# A nanobody against a CENP-V/GFA domain-containing protein

The surface that the nanobody covered on this CENP-V/GFA domain-containing protein took in a largely hydrophobic patch of strands, a proline-containing turn, a lysine-bearing loop, part of a helix and the C-terminal tail. All structures and changes in binding described here were computed, and none was measured.

Target sequence: MATAHYHGSCQCGSVSFEVDADLDHTVICNCSRCKRLGSTLAFAPREKFTLLSGEDKLSEYLFNKHKIHHFFCSTCGIESFAYADGPDGTPMVAVNANCLDGVDPRALKSQAFDGAAA

Starting nanobody: QVQLVESGGGSVQAGGSLRLSCAASGSLSSLYGIGWYRQAPGKQRELVAAIQFGILTFYADFVKGRFTISRDNAKNTVYLQMNSLKPEDTAVYYCKAIRLGDSPDGGEIDYWGQGTQVTVSS

Predicted starting complex, target first:
Amino acid sequence: MATAHYHGSCQCGSVSFEVDADLDHTVICNCSRCKRLGSTLAFAPREKFTLLSGEDKLSEYLFNKHKIHHFFCSTCGIESFAYADGPDGTPMVAVNANCLDGVDPRALKSQAFDGAAA
Amino acid sequence: QVQLVESGGGSVQAGGSLRLSCAASGSLSSLYGIGWYRQAPGKQRELVAAIQFGILTFYADFVKGRFTISRDNAKNTVYLQMNSLKPEDTAVYYCKAIRLGDSPDGGEIDYWGQGTQVTVSS
Repeated sequence: MATAHYHGSCQCGSVSFEVDADLDHTVICNCSRCKRLGSTLAFAPREKFTLLSGEDKLSEYLFNKHKIHHFFCSTCGIESFAYADGPDGTPMVAVNANCLDGVDPRALKSQAFDGAAA
Repeated sequence: QVQLVESGGGSVQAGGSLRLSCAASGSLSSLYGIGWYRQAPGKQRELVAAIQFGILTFYADFVKGRFTISRDNAKNTVYLQMNSLKPEDTAVYYCKAIRLGDSPDGGEIDYWGQGTQVTVSS
């Protein structure tokens, strides 16, 4: 499946966004944060991500000495995306595929990433 | 502790090809990033290509489609296929792996291989 355009949101709808992402390549991470979230991660360059609403409803949780910025809705608690940089400094976004409209994350072929091995 | 062993370097004429290999001592699925850097004499070490989260590939602009990074998870090995080599590609090529600690304070831990020399003669 090629890159496609998706709309996503937190559970209550206050935080909403659009992203161009390739859902054929998703990751399930077992680190202490991700295992508790149950998230399925899809990645895109930040230039392909547009926050549509809810900037003032976002709470930020910093991980890995501020390298990963987790954003969750202050109303419903759902983390719909996180920011990080690529190794070349490219700003990247990891969206929670559970938050994408019209997507059944259980139908995705996800690759395991062992973040807990650290 | 991650140990990285590079191989596949050598001498070739311009226009030639080489394939570098980097064998990691642990699973590639636990590395936040793994890839290749190079350093020519008198220059700073620079990114060539990398894989992040096991699925995202990044290439430096100077690669211009000539190099391809790939991996074999069963062998815990990352490859750099280098085609259409130019004399300016002459450098020591290093494998680098990155692990992130599983905590808010868990920093980046960098692991480097010893490097393999690539020499491209005109």

Residues are numbered sequentially along each chain, without an antibody numbering scheme. Every replacement was in the binder. Each trial was built on and compared with the reference, meaning the best design up to that point.

## CDR3 and its neighbours at the N64 loop

Trial 1 combined G101P and G106I, and predicted binding moved downward from the reference. Both CDR3 glycines had made backbone hydrogen bonds to target N64. The proline only grazed the target, the isoleucine found no stable contact, and the binder shifted, losing its bonds to target D114 and D85. Larger residues may have disturbed the loop's shape.

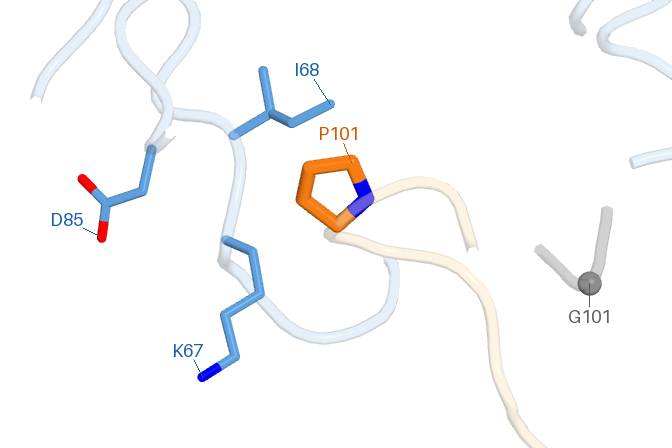
G101P near target K67, I68 and D85, with the old binder laid onto the new pose; in close-ups the old side chain is gray, the new one orange and target residues blue. Each close-up shows one of several predicted models, with close polar atoms joined by dashes; the discussion ignores those that don't recur across predictions.

Trial 2 paired L56F with S103G, and the computed effect was unfavorable. In CDR2, phenylalanine lay against target F43 as leucine had. In CDR3, glycine kept the serine's backbone bond to target N64, but neighbouring P104 lost its own. Added loop flexibility could explain this, although neither replacement was tested alone.

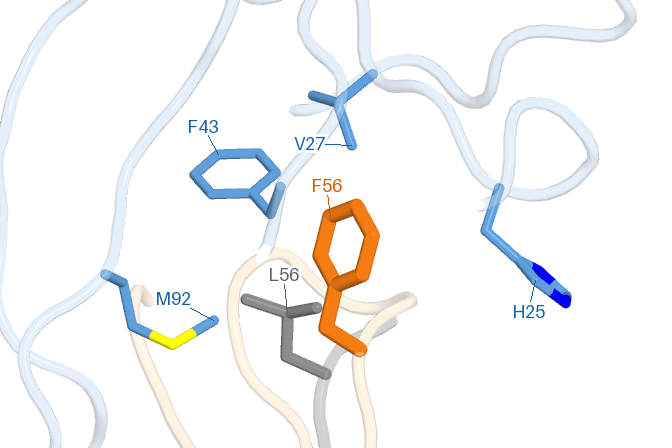
L56F with target H25, V27, F43 and M92.

In trial 3, the D105G form was predicted to perform on a par with the reference. Aspartate and glycine alike only brushed target K65, so this CDR3 charge apparently contributed little despite the nearby lysine.

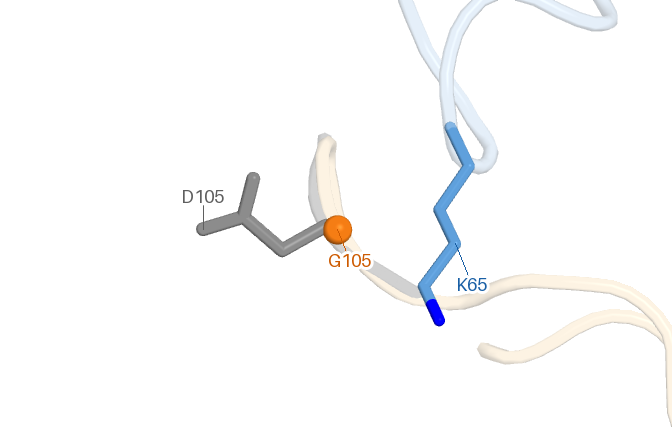
D105G beside target K65.

G101I, in trial 4, was expected to leave the binder holding the target far less tightly. The backbone bond from position 101 to target N64 disappeared, as did that from binder S103, and CDR2 lost contacts with target D85 and F43. Glycine can adopt backbone angles that other residues resist, and the loop probably relied on that freedom or on its small size.

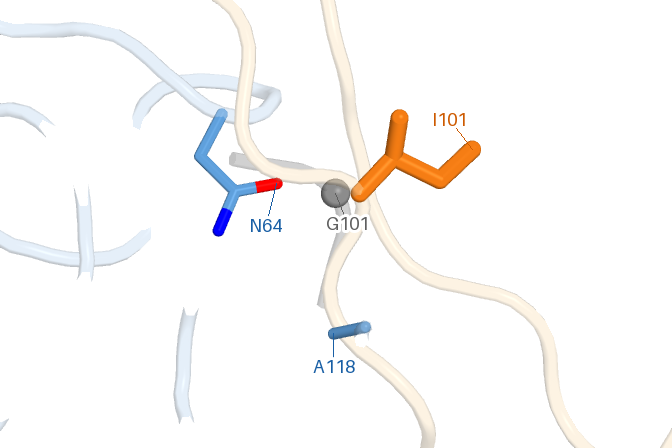
G101I with target N64 and A118.

With Y32D, Q52M and G101D in trial 5, modelled binding fell sharply. The CDR1 aspartate rested on target F113, which tyrosine had hardly reached. The CDR2 methionine stayed against target P87 but lacked glutamine's hydrogen bond to the D85 backbone. Position 101 again lost its bond to target N64, consistent with a need for glycine, though all three replacements may have contributed.

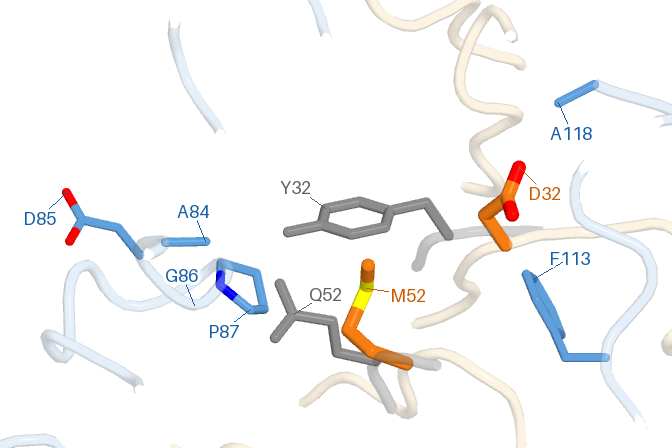
Q52M and Y32D among target A84, D85, G86, P87, F113 and A118.

## The tail, the lysines and the P87 turn

Trial 6 introduced S29N and G107D, with a favorable predicted effect. The CDR1 asparagine kept the serine's backbone bond to target D114. In CDR3, where glycine had scarcely met target K65, aspartate lay against the lysine and formed a salt bridge. That charge pair was the likelier source of the gain, but it was not isolated, and binder F53 and P104 also gained contacts. Both replacements entered the reference.

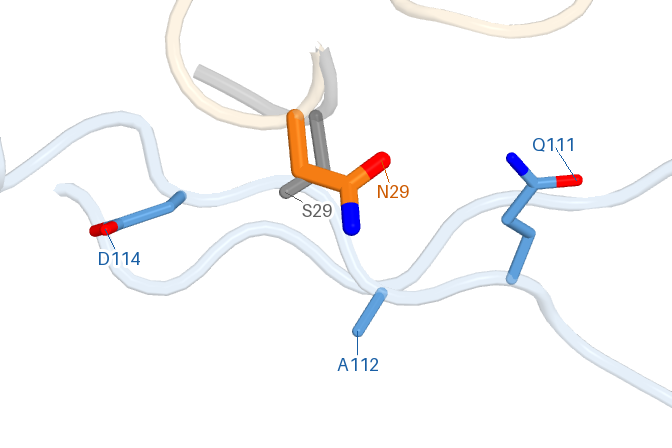
S29N with target Q111, A112 and D114.

In trial 7, the form carrying F58I, S103Y and D105L performed far worse than the reference in the prediction. Binder F58 had covered target G86, P87 and M92, S103 had bonded to N64, and D105 had been peripheral. The variant could not be placed reliably on the target, so the cause remained unresolved.

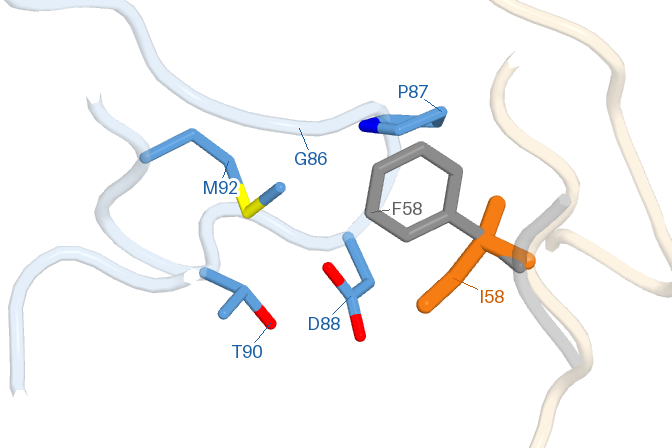
F58I with target G86, P87, D88, T90 and M92.

L31R, in trial 8, left the binder with much weaker expected binding. The CDR1 leucine had made only glancing contact with target F113, and the arginine variant had no dependable bound arrangement. The contacts did not explain so large a loss, though a long, charged side chain may have unsettled CDR1.

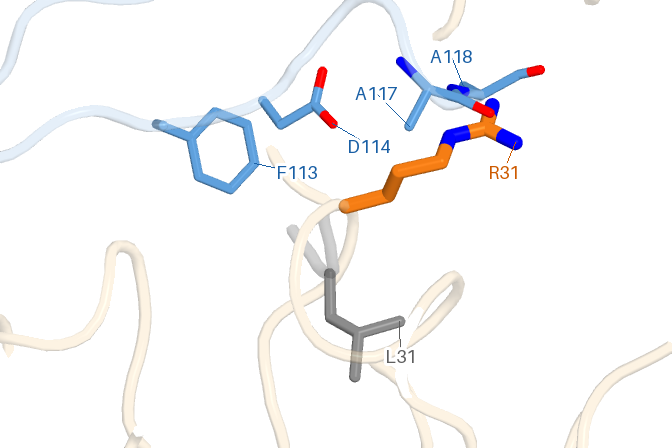
L31R near target F113, D114, A117 and A118, with the variant laid onto the earlier design's pose.

After R99L in trial 9, computed binding dropped steeply. The CDR3 arginine had rested on A118 at the target's C-terminus, whereas leucine met target K65. Binder Q52 lost its bond to target D85, and F53 left target C29 and L41. Arginine's reach or charge may have helped seat the binder against the tail.

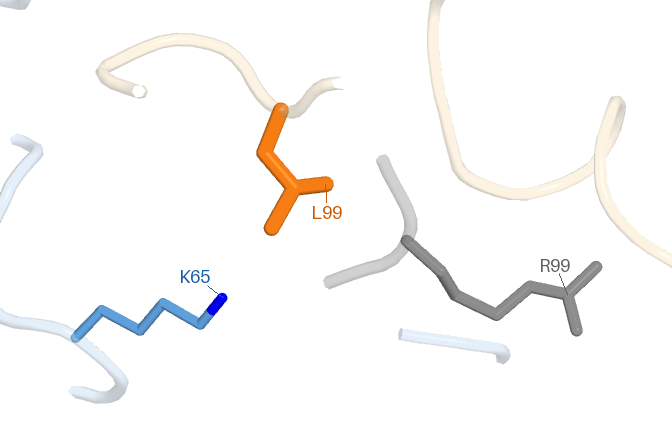
R99L and target K65, with the old binder laid onto the new pose.

The predicted effect of G33L in trial 10 was favorable. This CDR1 glycine had no lasting contact, while leucine settled against target P87, a nonpolar ring well suited to an aliphatic partner. It took over that contact from binder A50 and Q52, and binder D107 gained a salt bridge to target K67. G33L was carried into the reference.

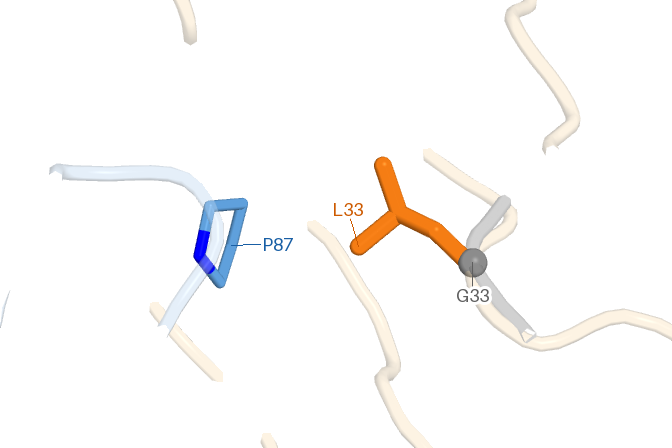
G33L beside target P87.

## The F43 patch and its surroundings

In trial 11, the I55F form was modelled as performing worse than the reference. The CDR2 isoleucine had touched target H25, T26, V27, F43 and Q111. Phenylalanine lost T26 and Q111, suggesting that a flat ring fitted this site less well than a compact branched chain.

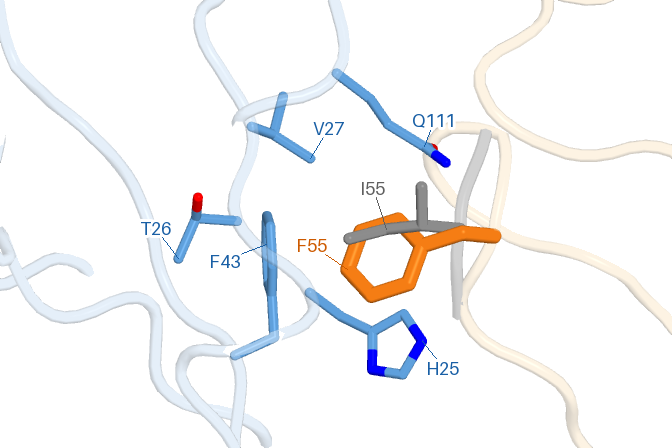
I55F with target H25, T26, V27, F43 and Q111.

L56P, L100I and P104G together, in trial 12, were expected to loosen binding greatly. Binder L56 had contacted target F43, L100 had contacted N64, and P104 had lain on F63 while bonding to the N64 and K65 backbone. No trustworthy complex emerged. Adding a proline to CDR2 and removing one from CDR3 could each have changed a loop's shape.

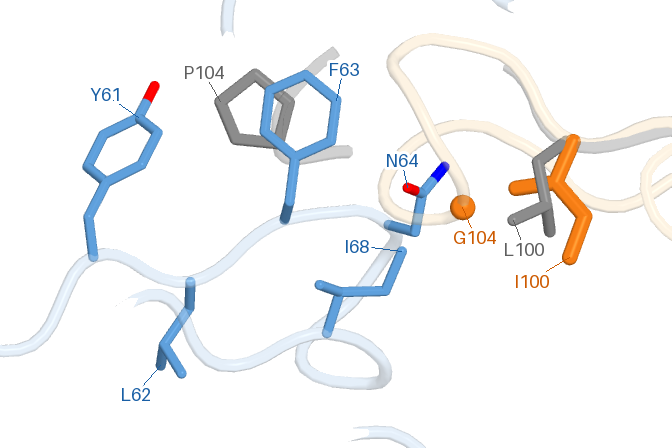
P104G and L100I near target Y61, L62, F63, N64 and I68, with the variant laid onto the earlier design's pose.

With F53Y in trial 13, predicted binding moved neither up nor down. The CDR2 tyrosine kept phenylalanine's contact with target F43 and also reached F113. The hydroxyl seemed to be accommodated without offering any advantage.

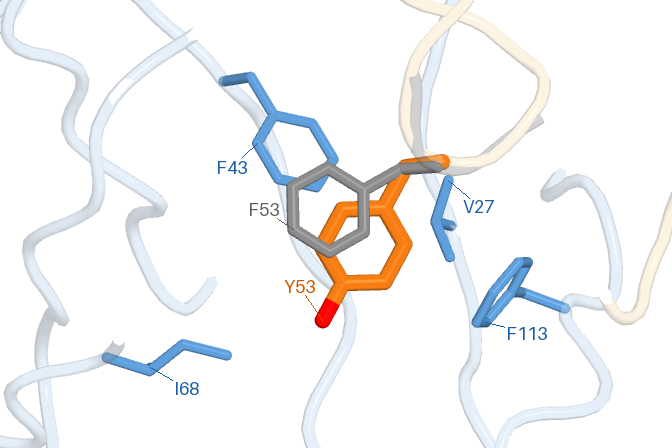
F53Y with target V27, F43, I68 and F113.

Trial 14 combined L33E, F53L and D102K, and the computed effect was essentially null. Glutamate still lay on target P87, and leucine touched target F43 and F113. In CDR3, lysine gave up aspartate's contact with target C31 and hydrogen bonds to S32, bonding instead to the A117 backbone. Binder Q52 also lost its bond to target D85. Gains and losses may have cancelled, and the reference stayed unchanged.

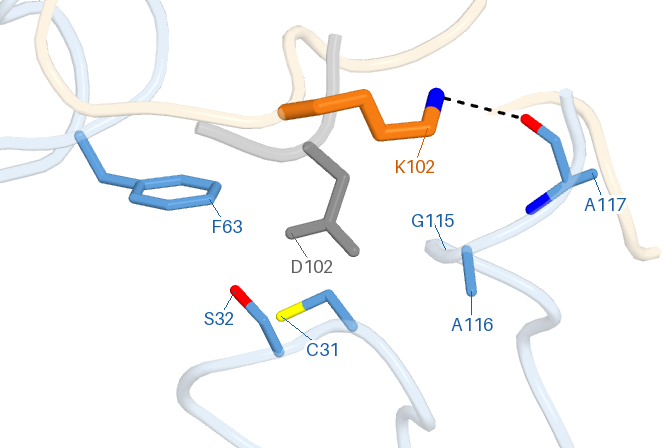
D102K with target C31, S32, F63, G115, A116 and A117.

In trial 15, the form with Y32R and F58L fell short of the reference in predicted binding. Arginine bonded to the backbone of target D85, which tyrosine had only skimmed, while binder Q52 lost its bond there. Leucine kept target P87 but not G86 or M92, and framework L47 came away from the turn. Thinner coverage of the turn was a plausible cause.

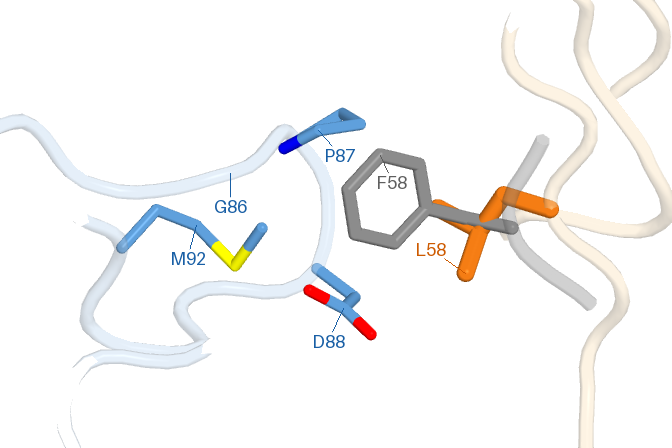
F58L with target G86, P87, D88 and M92.

L31F, I55G and S103N, in trial 16, probably left the binder less tightly bound, according to the model. Position 31 remained marginal to target F113, and asparagine preserved the backbone bond to target N64. Glycine, however, surrendered all of isoleucine's steady contacts around target V27 and F43, making the emptied site the leading suspect.

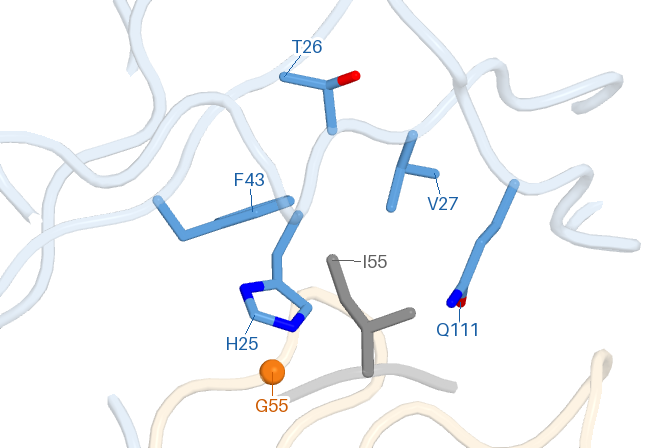
I55G with target H25, T26, V27, F43 and Q111.

## CDR2 and CDR3 across the strands and loops

After G106A in trial 17, modelled binding stayed about level. Alanine lost the glycine's backbone bond to target N64, while binder F53 regained target C29 and L41. Unlike its counterpart at position 101, this CDR3 glycine's bond appeared dispensable.

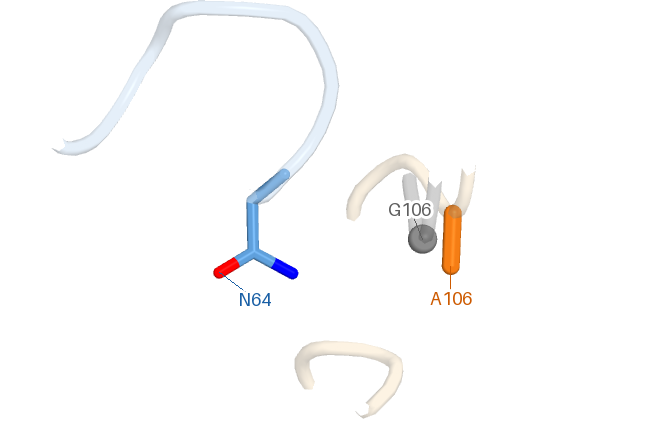
G106A beside target N64.

Trial 18 brought together L31F, F53I and I55V, and the predicted effect was favorable. Position 31 again only grazed target F113. Isoleucine at 53 touched target V27 and F113 as well as F43, valine at 55 kept every previous partner except T26, and binder L56 gained target M92. Smaller branched side chains may have let CDR2 fit the patch more closely, though no single replacement could be credited. This variant became the reference.

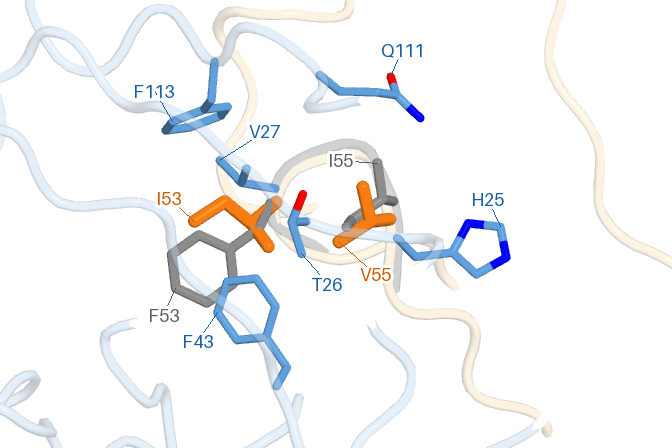
I55V and F53I with target H25, T26, V27, F43, Q111 and F113.

In trial 19, the form with F58I, D102M and G106E was predicted to perform far worse than the reference. Isoleucine kept only target P87 from the ring's footprint on G86, P87, D88 and M92. Methionine kept target A116 but lost C31 and the hydrogen bonds to S32. Glutamate at 106 gained a backbone bond to target K65, which evidently did not offset the losses.

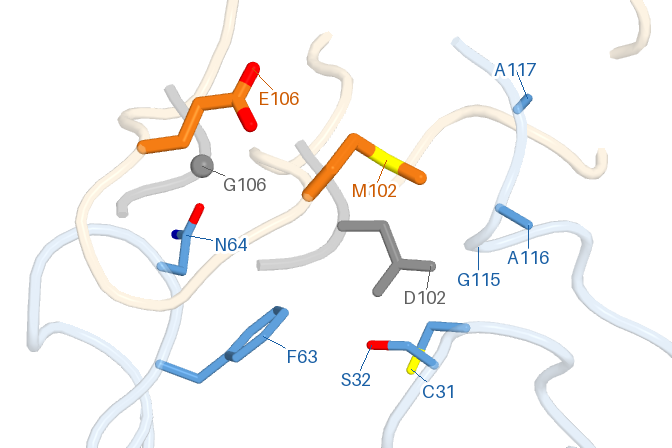
D102M and G106E with target C31, S32, F63, N64, G115, A116 and A117.

## The resulting complex

The best design came from trial 18 and carried S29N, L31F, G33L, F53I, I55V and G107D. Its predicted binding was far better than that of the start, and its interface was modelled with confidence.

Final nanobody: QVQLVESGGGSVQAGGSLRLSCAASGSLNSFYLIGWYRQAPGKQRELVAAIQIGVLTFYADFVKGRFTISRDNAKNTVYLQMNSLKPEDTAVYYCKAIRLGDSPDGDEIDYWGQGTQVTVSS

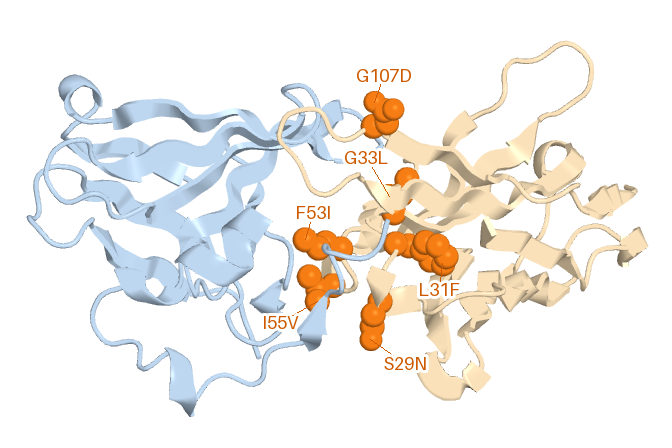
The whole final complex, with the target pale blue, the binder pale orange and side chains that differ from the start as orange spheres.

## What the target wants from a binder

On the patch around target V27, F43 and F113, the predictions favored aliphatic side chains: binder I53, V55 and L56. Position 53 accepted several hydrophobic residues, whereas designs with phenylalanine or glycine at 55 lost ground. At the target's P87 turn, they favored leucine over glycine at binder 33 and keeping F58. Every variant that shrank F58 fared worse, although each carried other replacements.

Along the target's N64 loop, the predictions favored a CDR3 that preserved backbone hydrogen bonds through G101, S103 and P104, with an acidic residue at 107 facing target K65. Binder 105 tolerated glycine, and 106 tolerated alanine. Binder D102 bonded to target S32 and Q52 to target D85, though one combination lost both without a predicted penalty. Toward the target's tail, the favored design kept R99 and the backbone bond from binder 29 to target D114. The clearest things to avoid, each tested alone with a large predicted cost, were a bulky residue at 101, leucine in place of R99 and arginine at 31.